# Designing a minibinder against a Micrococcaceae pentapeptide repeat protein

The target is a Micrococcaceae protein, or one domain of it, with eight pentapeptide repeats.

Target sequence: MVMGAPRTVAAPKTGGWSLPPVLREGTASDLAERGLQERVRFCGLDLSGLDLSGSTFEECELQRLGISEANLQAAHWLRTEAGNLQIPALNAHRIGMRQVRLDACRFGGADLAEAQLDNVVISGSKFTWLSLQRARLRDVLLRDCVIEELDLSQCRIERLAFENVKVGTMHCAGAKMRHVDLRGAQLQSLSGLESLRGTVVNPAQLQSLAELFAVHFGITVRD

Starting binder: DDDDDEILREFRLLLRLRLRHFDPDNPDEFIKSLIRIAKSYAEDHDGNIEELFAILEEFIEAIER

This is the structural model for those sequences.
Amino acid sequence: MVMGAPRTVAAPKTGGWSLPPVLREGTASDLAERGLQERVRFCGLDLSGLDLSGSTFEECELQRLGISEANLQAAHWLRTEAGNLQIPALNAHRIGMRQVRLDACRFGGADLAEAQLDNVVISGSKFTWLSLQRARLRDVLLRDCVIEELDLSQCRIERLAFENVKVGTMHCAGAKMRHVDLRGAQLQSLSGLESLRGTVVNPAQLQSLAELFAVHFGITVRD
Amino acid sequence: DDDDDEILREFRLLLRLRLRHFDPDNPDEFIKSLIRIAKSYAEDHDGNIEELFAILEEFIEAIER
């Protein structure tokens, strides 16, 4: 057995914040393009048809919202929690999230290309298609999620972990990863093998990926 | 029924969003991705997979032209 120095994978630095104890109850009329919401709770609303591009949510709670089509392009979420969102098509291109928790959300397609995520936990959620293409991720945790298609191509990632996450297909071409712990992810398919530098897998995952590695290196496997 | 119509409308919204990430250098992978998305969507919504694939086929034919 050839031994190198053990690699230590740093866990995402998440948490360390909480919402204020008192939030104002918000209504749909409070929301606007490029609006600023601070210390507001939006609960049980149907926000379909609203353009929220460029909006800022600081110290907000978003609960049980239905949005058939959502535009959060270039929005900024800071110290904000969201739960039980149902959004069939989310345009969140260039969204900024810092100190954010998402829980129990259901997305059809979620386009977060070129996003900046810092201290973000996504738990109990489902995505049919999630794009983080060209995004910058720092301290991100995915927990108890199901993601059919996950695009991490051309990302810059520092400290990402998965805990009990099923991923159908993960795309990593061109990604630059440091301290990415894949051990909690069940991957059915993976592309961009050359970009796995900086990731950690367990032995079972390595065995399931062996054929992909063989094809990548031009090794023929026959019985 | 009205639930099926809403599912199909939402699926079209998803496809429109996904098209923004079409890579002309790898069209086969894009088509495979759309097929996986349709299958997953049908399971998630107890939807009529035949109707979803019909929409997908129209969509694919449109981008091949």

All structures and effects described here come from computation and have not been measured in an experiment.

## 1. D4A + S33M + I37M

Q: What happens with alanine at binder position 4 in helix 1 and two methionines in helix 2?

A: The candidate is predicted to bind more weakly than its parent, the starting design, which is kept. M33 rests against target E149 but loses serine's hydrogen bond to it. M37 keeps isoleucine's contact with target W129 but not with T128, and binder R36 loses its hydrogen bond to target T169. Position 4 has no lasting contact, so the helix 2 edits are the likelier cause.

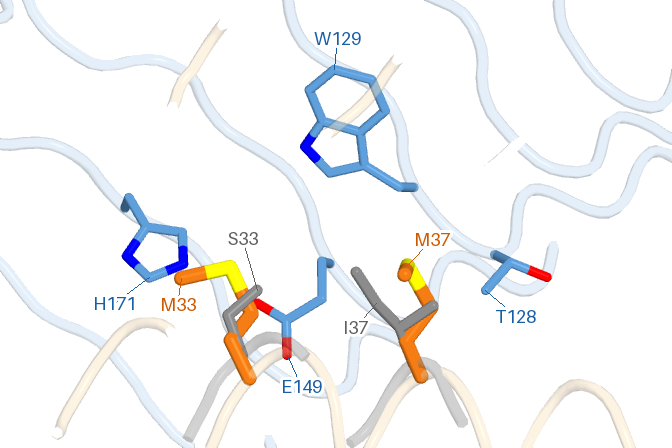
I37M and S33M near target T128, W129 and E149, with old side chains gray, new ones orange and target residues blue. Dashes in these pictures mark polar contacts in a single prediction; the description keeps to bonds found in a majority of the models.

## 2. E10R + L13F + L14N

Q: How does helix 1 respond to these three edits?

A: Predicted binding is weaker, so the parent stays. R10 reaches target S68 as well as P88, and F13 touches A89 as well as E69. Where L14 lay against target G108 and T128, asparagine hydrogen-bonds to W129 and the backbone of P88 and G108. Binder L17 loses target G109 and D111. The new polar bonds may not repay the cost of taking an amide out of water.

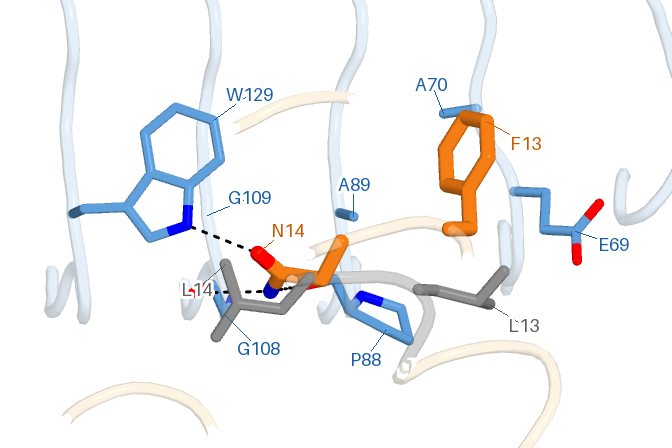
L14N and L13F among target E69, P88, A89, G108 and W129.

## 3. R18N + S40G

Q: What follows from shortening one side chain in helix 1 and removing one in helix 2?

A: The candidate is predicted to bind far more weakly, with no reliable placement on the target, and is dropped. In the parent, R18 lies against target W129 and S40 against target E148. Asparagine probably cannot cover the tryptophan ring as arginine does, and glycine tends to loosen a helix.

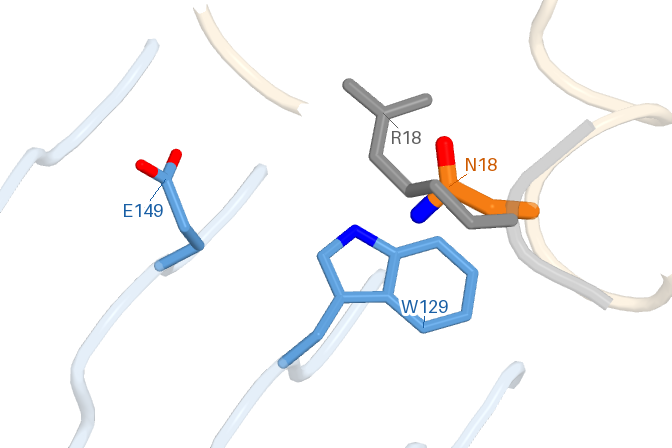
R18N beside target W129 and E149.

## 4. E10S + L17Y

Q: What do serine and tyrosine do at these helix 1 positions?

A: They are predicted to bind far more weakly than the parent, which stands. S10 trades contact with target P88 for a hydrogen bond to the S68 backbone. L17 nestles among target A89, L90, N91, G109, D111 and W129, whereas tyrosine loses G109 and D111. Binder L14 also shifts off target T128. The rigid ring may fit this patch less well than leucine.

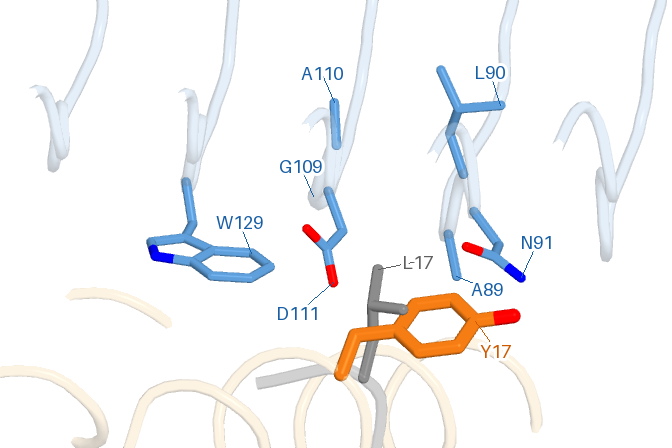
L17Y among target A89, L90, N91, G109, D111 and W129.

## 5. L14V + Y41K

Q: What if helix 1 takes a valine and helix 2 a lysine?

A: Modelled binding is far weaker, no trustworthy complex emerges, and the parent is retained. L14 covers target G108 and T128, which the shorter valine may struggle to reach. Y41 only grazes target T128, but replacing its ring with a charge could disturb the binder's own packing.

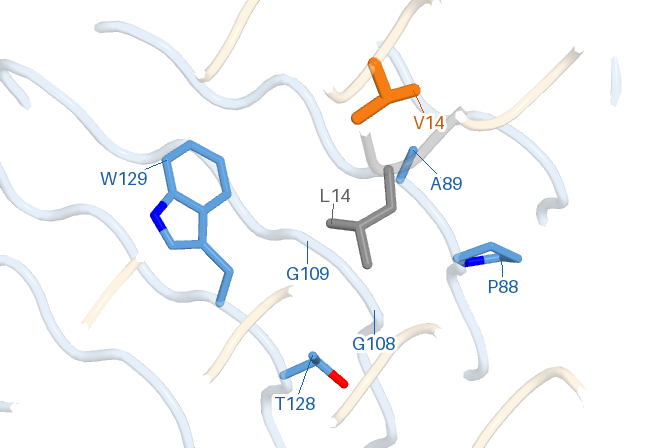
L14V near target G108, T128 and W129, with the variant laid onto the parent's pose.

## 6. L13K + S40N + D44E

Q: How do a lysine in helix 1 and two longer polar side chains in helix 2 fare?

A: The prediction is weaker binding, leaving the parent in place. K13 touches target E69 and now A89, but forms no salt bridge. N40 hydrogen-bonds to target T128 and E148, and E44 moves the salt bridge from target K126 to R106. These gains may be outweighed as binder L14 loses target T128 and binder L17 loses G109 and D111.

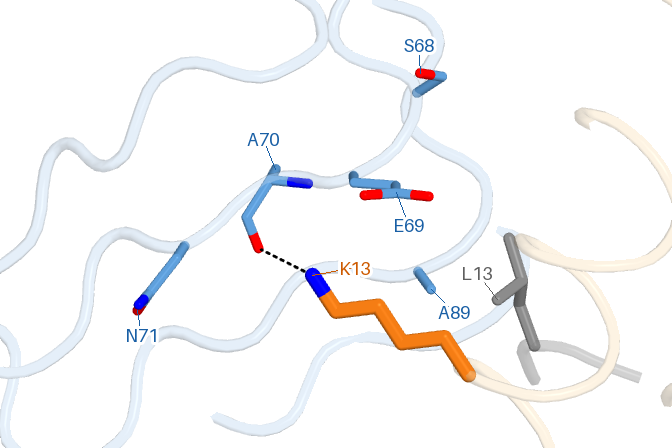
L13K beside target S68, E69 and A89.

## 7. L13A + I37M

Q: What comes of alanine in helix 1 together with methionine in helix 2?

A: This candidate is expected to bind more weakly and is set aside. A13 still meets target E69, with less surface to offer. As in candidate 1, M37 keeps target W129 but loses T128, and binder R36 loses its bond to target T169. Binder L14 leaves T128 too. The repeated pattern suggests that branched isoleucine fits here better than flexible methionine.

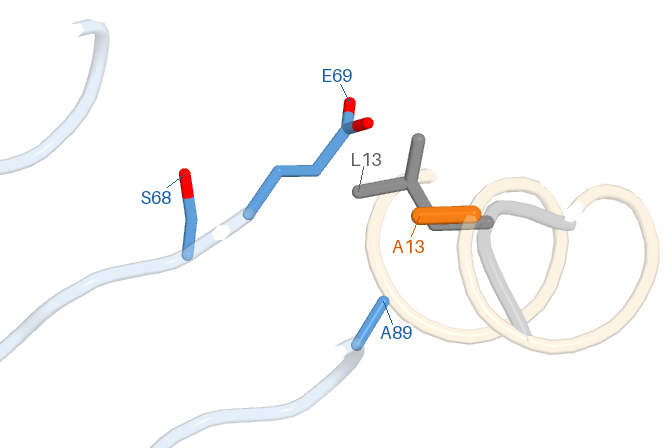
L13A beside target S68, E69 and A89.

## 8. E10D + S40A

Q: What is the effect of a shorter acid in helix 1 and an alanine in helix 2?

A: The candidate is predicted to bind more tightly and becomes the parent. D10 still touches target P88, A40 still touches target E148, and binder I37 gains contact with target E149. These small changes hardly explain the result. Alanine favors a helix more than serine, glycine or asparagine does, which may help, but its share cannot be separated from that of D10.

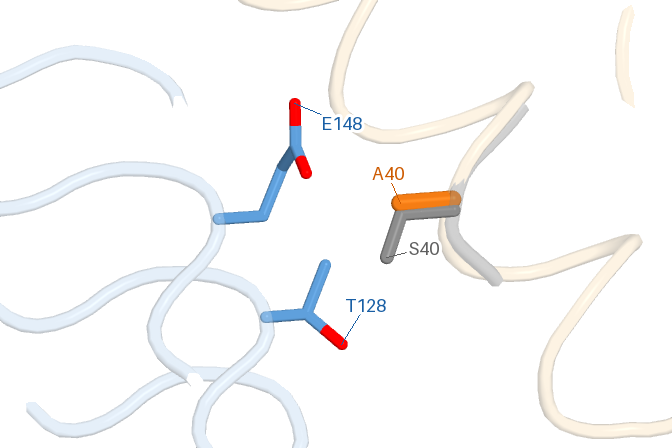
S40A beside target T128 and E148.

## 9. L8A + L14F + S33R

Q: What happens with alanine and phenylalanine in helix 1 and arginine in helix 2?

A: Predicted binding is tighter, and all three edits pass into the new parent. F14 extends leucine's reach from target G108 and T128 to G109 and W129, plausibly because glycines leave room for a flat ring. R33 forms salt bridges with target E149 and D151 and leans on H171, where serine only brushed E149. Binder R9 and D10 gain hydrogen bonds to target S68, and binder R18 pairs with E149. Position 8 stays out of the interface.

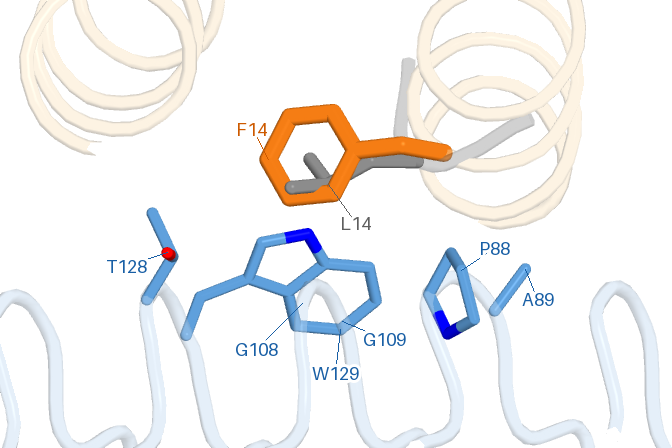
L14F among target G108, G109, T128 and W129.

## 10. R9M + L17P

Q: How does helix 1 take a methionine and a proline?

A: The candidate is predicted to bind far more weakly, lacks a dependable docking arrangement, and is discarded. Methionine cannot reproduce R9's hydrogen bond to target S68. Proline is probably the greater problem, since it disrupts the helix backbone just where L17 sits between target A89 and W129.

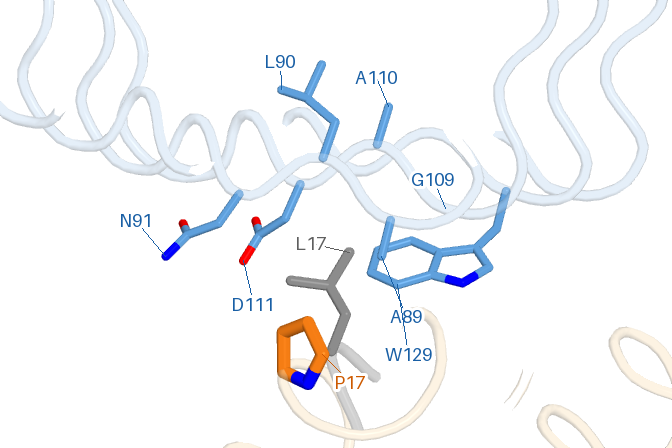
L17P near target A89, G109, D111 and W129, with the variant laid onto the parent's pose.

## 11. L13Q + R33M

Q: What do glutamine in helix 1 and methionine in helix 2 bring?

A: They bring weaker predicted binding, so the parent is unchanged. Q13 touches target S68 and E69 as leucine does, but binder R9 and D10 lose their bonds to S68. M33 lies against target E149 and T169, without arginine's salt bridges. A greasy side chain may suit that acidic patch poorly, though the loosening around S68 could matter as much.

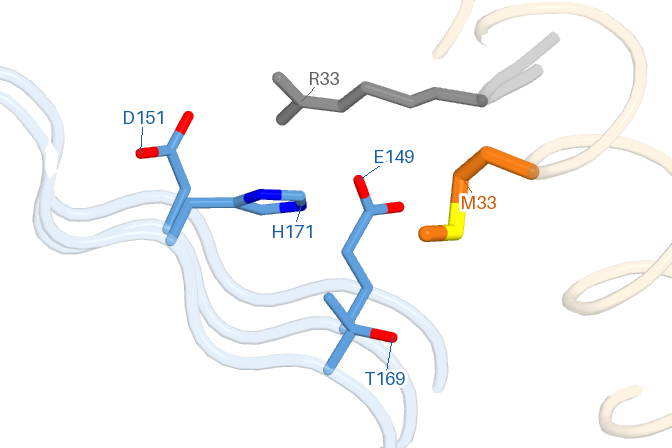
R33M near target E149, D151, T169 and H171.

## 12. L17Q + R36N

Q: What if each of the first two helices receives an amide?

A: The candidate is predicted to bind more weakly and is not kept. Q17 hydrogen-bonds to the backbone of target L90 and G109 but loses leucine's contacts with N91 and D111. N36 scarcely reaches target E148, giving up arginine's salt bridges to E148 and E149 and its hydrogen bond to T169. Both lost nonpolar cover and lost charge pairing may contribute.

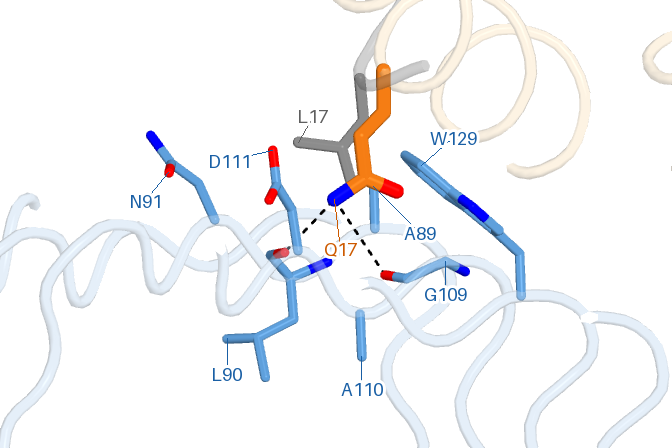
L17Q among target A89, L90, G109 and W129.

## 13. L17V + H21F + D44S

Q: How do valine and phenylalanine in helix 1 combine with serine in helix 2?

A: Computed binding is weaker, and the parent carries on. V17 retains only target A89 and W129 from leucine's broad patch. F21 spreads onto target A113, S131 and Q133 but cannot make histidine's hydrogen bond to D111, which now pairs with binder R20. S44 loses the salt bridges to target R106 and K126. The wider contact at position 21 apparently does not cover these losses.

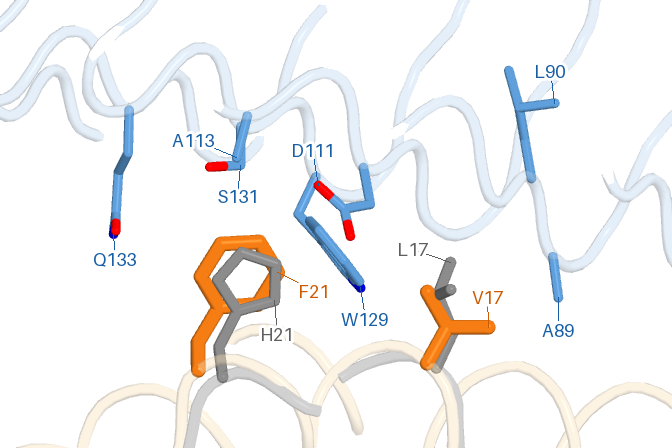
L17V and H21F near target A89, D111, W129, S131 and Q133.

## 14. F14W + R36Y

Q: What is the result of tryptophan in helix 1 and tyrosine in helix 2?

A: Binding is predicted to be far weaker, with no credible bound structure, so the parent remains. Tryptophan may be too bulky for the space F14 fills over target G108 and G109. Tyrosine lacks the charge with which R36 engages target E148 and E149. Either edit could be responsible.

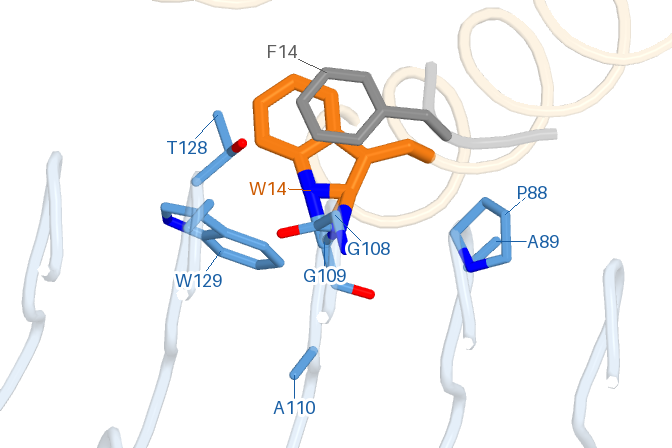
F14W near target G108, G109, T128 and W129.

## 15. R18F + Y41A

Q: What happens when helix 1 gains a ring and helix 2 loses one?

A: The candidate is predicted to bind far more weakly and is left behind. F18 still lies against target W129 but has no salt bridge to E149. A41 withdraws from target G108 and hardly meets T128, both of which tyrosine contacts. Binder R9, D10 and L13 all lose target S68, suggesting that the disturbance spreads along helix 1.

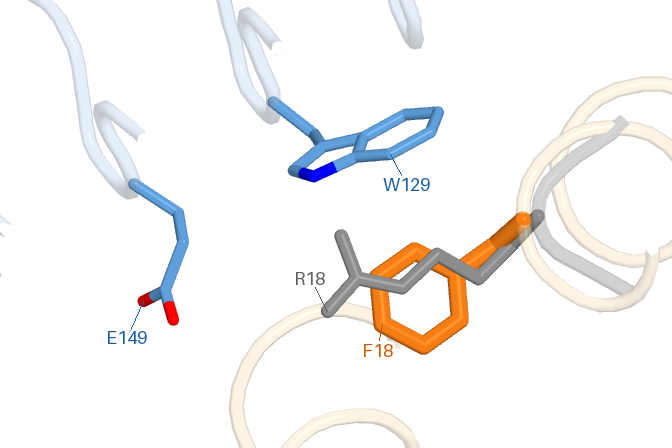
R18F beside target W129 and E149.

## 16. R33S + L56A

Q: What follows from restoring serine in helix 2 and placing alanine in helix 3?

A: This candidate is predicted to bind more tightly and takes over as parent. S33 replaces arginine's salt bridges to target E149 and D151 with a hydrogen bond to E149. Binder I37 regains target T128 while leaving E149, and binder R36 settles against target T169. Position 56 has no lasting target contact. The contacts do not clearly explain the gain, but R33's bridges appear dispensable, which points toward F14 as the main help in candidate 9.

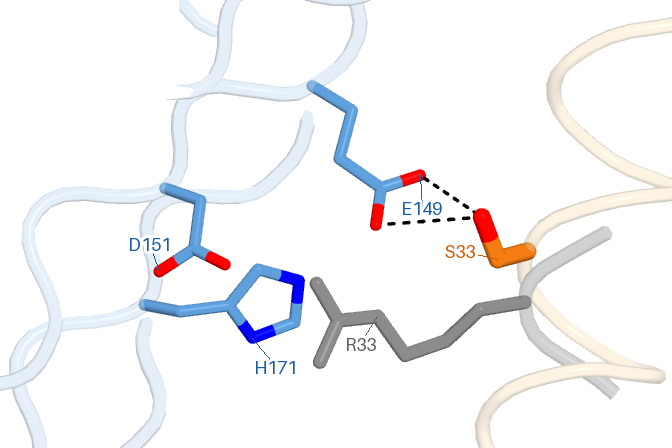
R33S near target E149, D151 and H171.

## 17. D1S + K32E + E61A

Q: What do edits in the opening loop, helix 2 and helix 3 do?

A: The candidate is predicted to bind about as tightly as the parent, which is kept. None of these positions holds a contact with the target before or after, which may explain the tolerance. Binder R36 stops leaning on target T169, with little apparent cost.

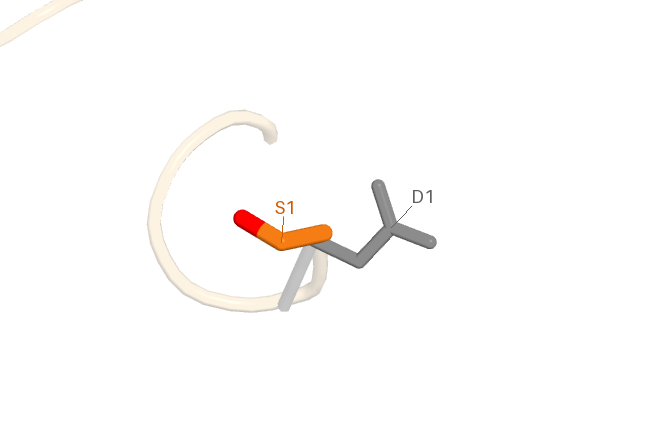
D1S, with no target residue close enough to be drawn.

## What this target wants from a binder

The best design is candidate 16, which carries L8A + E10D + L14F + S40A + L56A and is predicted to bind far more tightly than the start, with a confidently modelled interface.

Final binder: DDDDDEIARDFRLFLRLRLRHFDPDNPDEFIKSLIRIAKAYAEDHDGNIEELFAIAEEFIEAIER

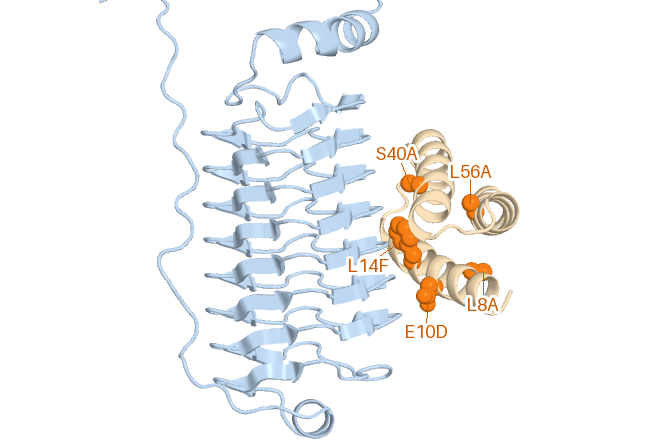
The final complex, with the target pale blue, the binder pale orange and side chains that differ from the start as orange spheres.

Every candidate combines edits, so preferences at single positions are inferences. The predictions favor a nonpolar center built from binder F14, L17 and I37 around target W129. Position 14 appears to suit phenylalanine over target G108 and G109, and position 17 a leucine reaching from target A89 to D111. Binder L13 against target S68 and E69, and Y41 against G108, are also worth keeping.

Around that center, the predictions favor matched polar partners: binder D10 with target S68, H21 with D111, D44 with K126, and R18, S33 and R36 with E149. Helix-friendly alanine suits binder position 40, beside target E148.

The predictions argue against proline or glycine in the contacting helices, methionine at 33 or 37, and smaller, polar or oversized side chains at 14 and 17. They also discourage removing R18, R36 or Y41, or trading the central packing for extra hydrogen bonds and salt bridges.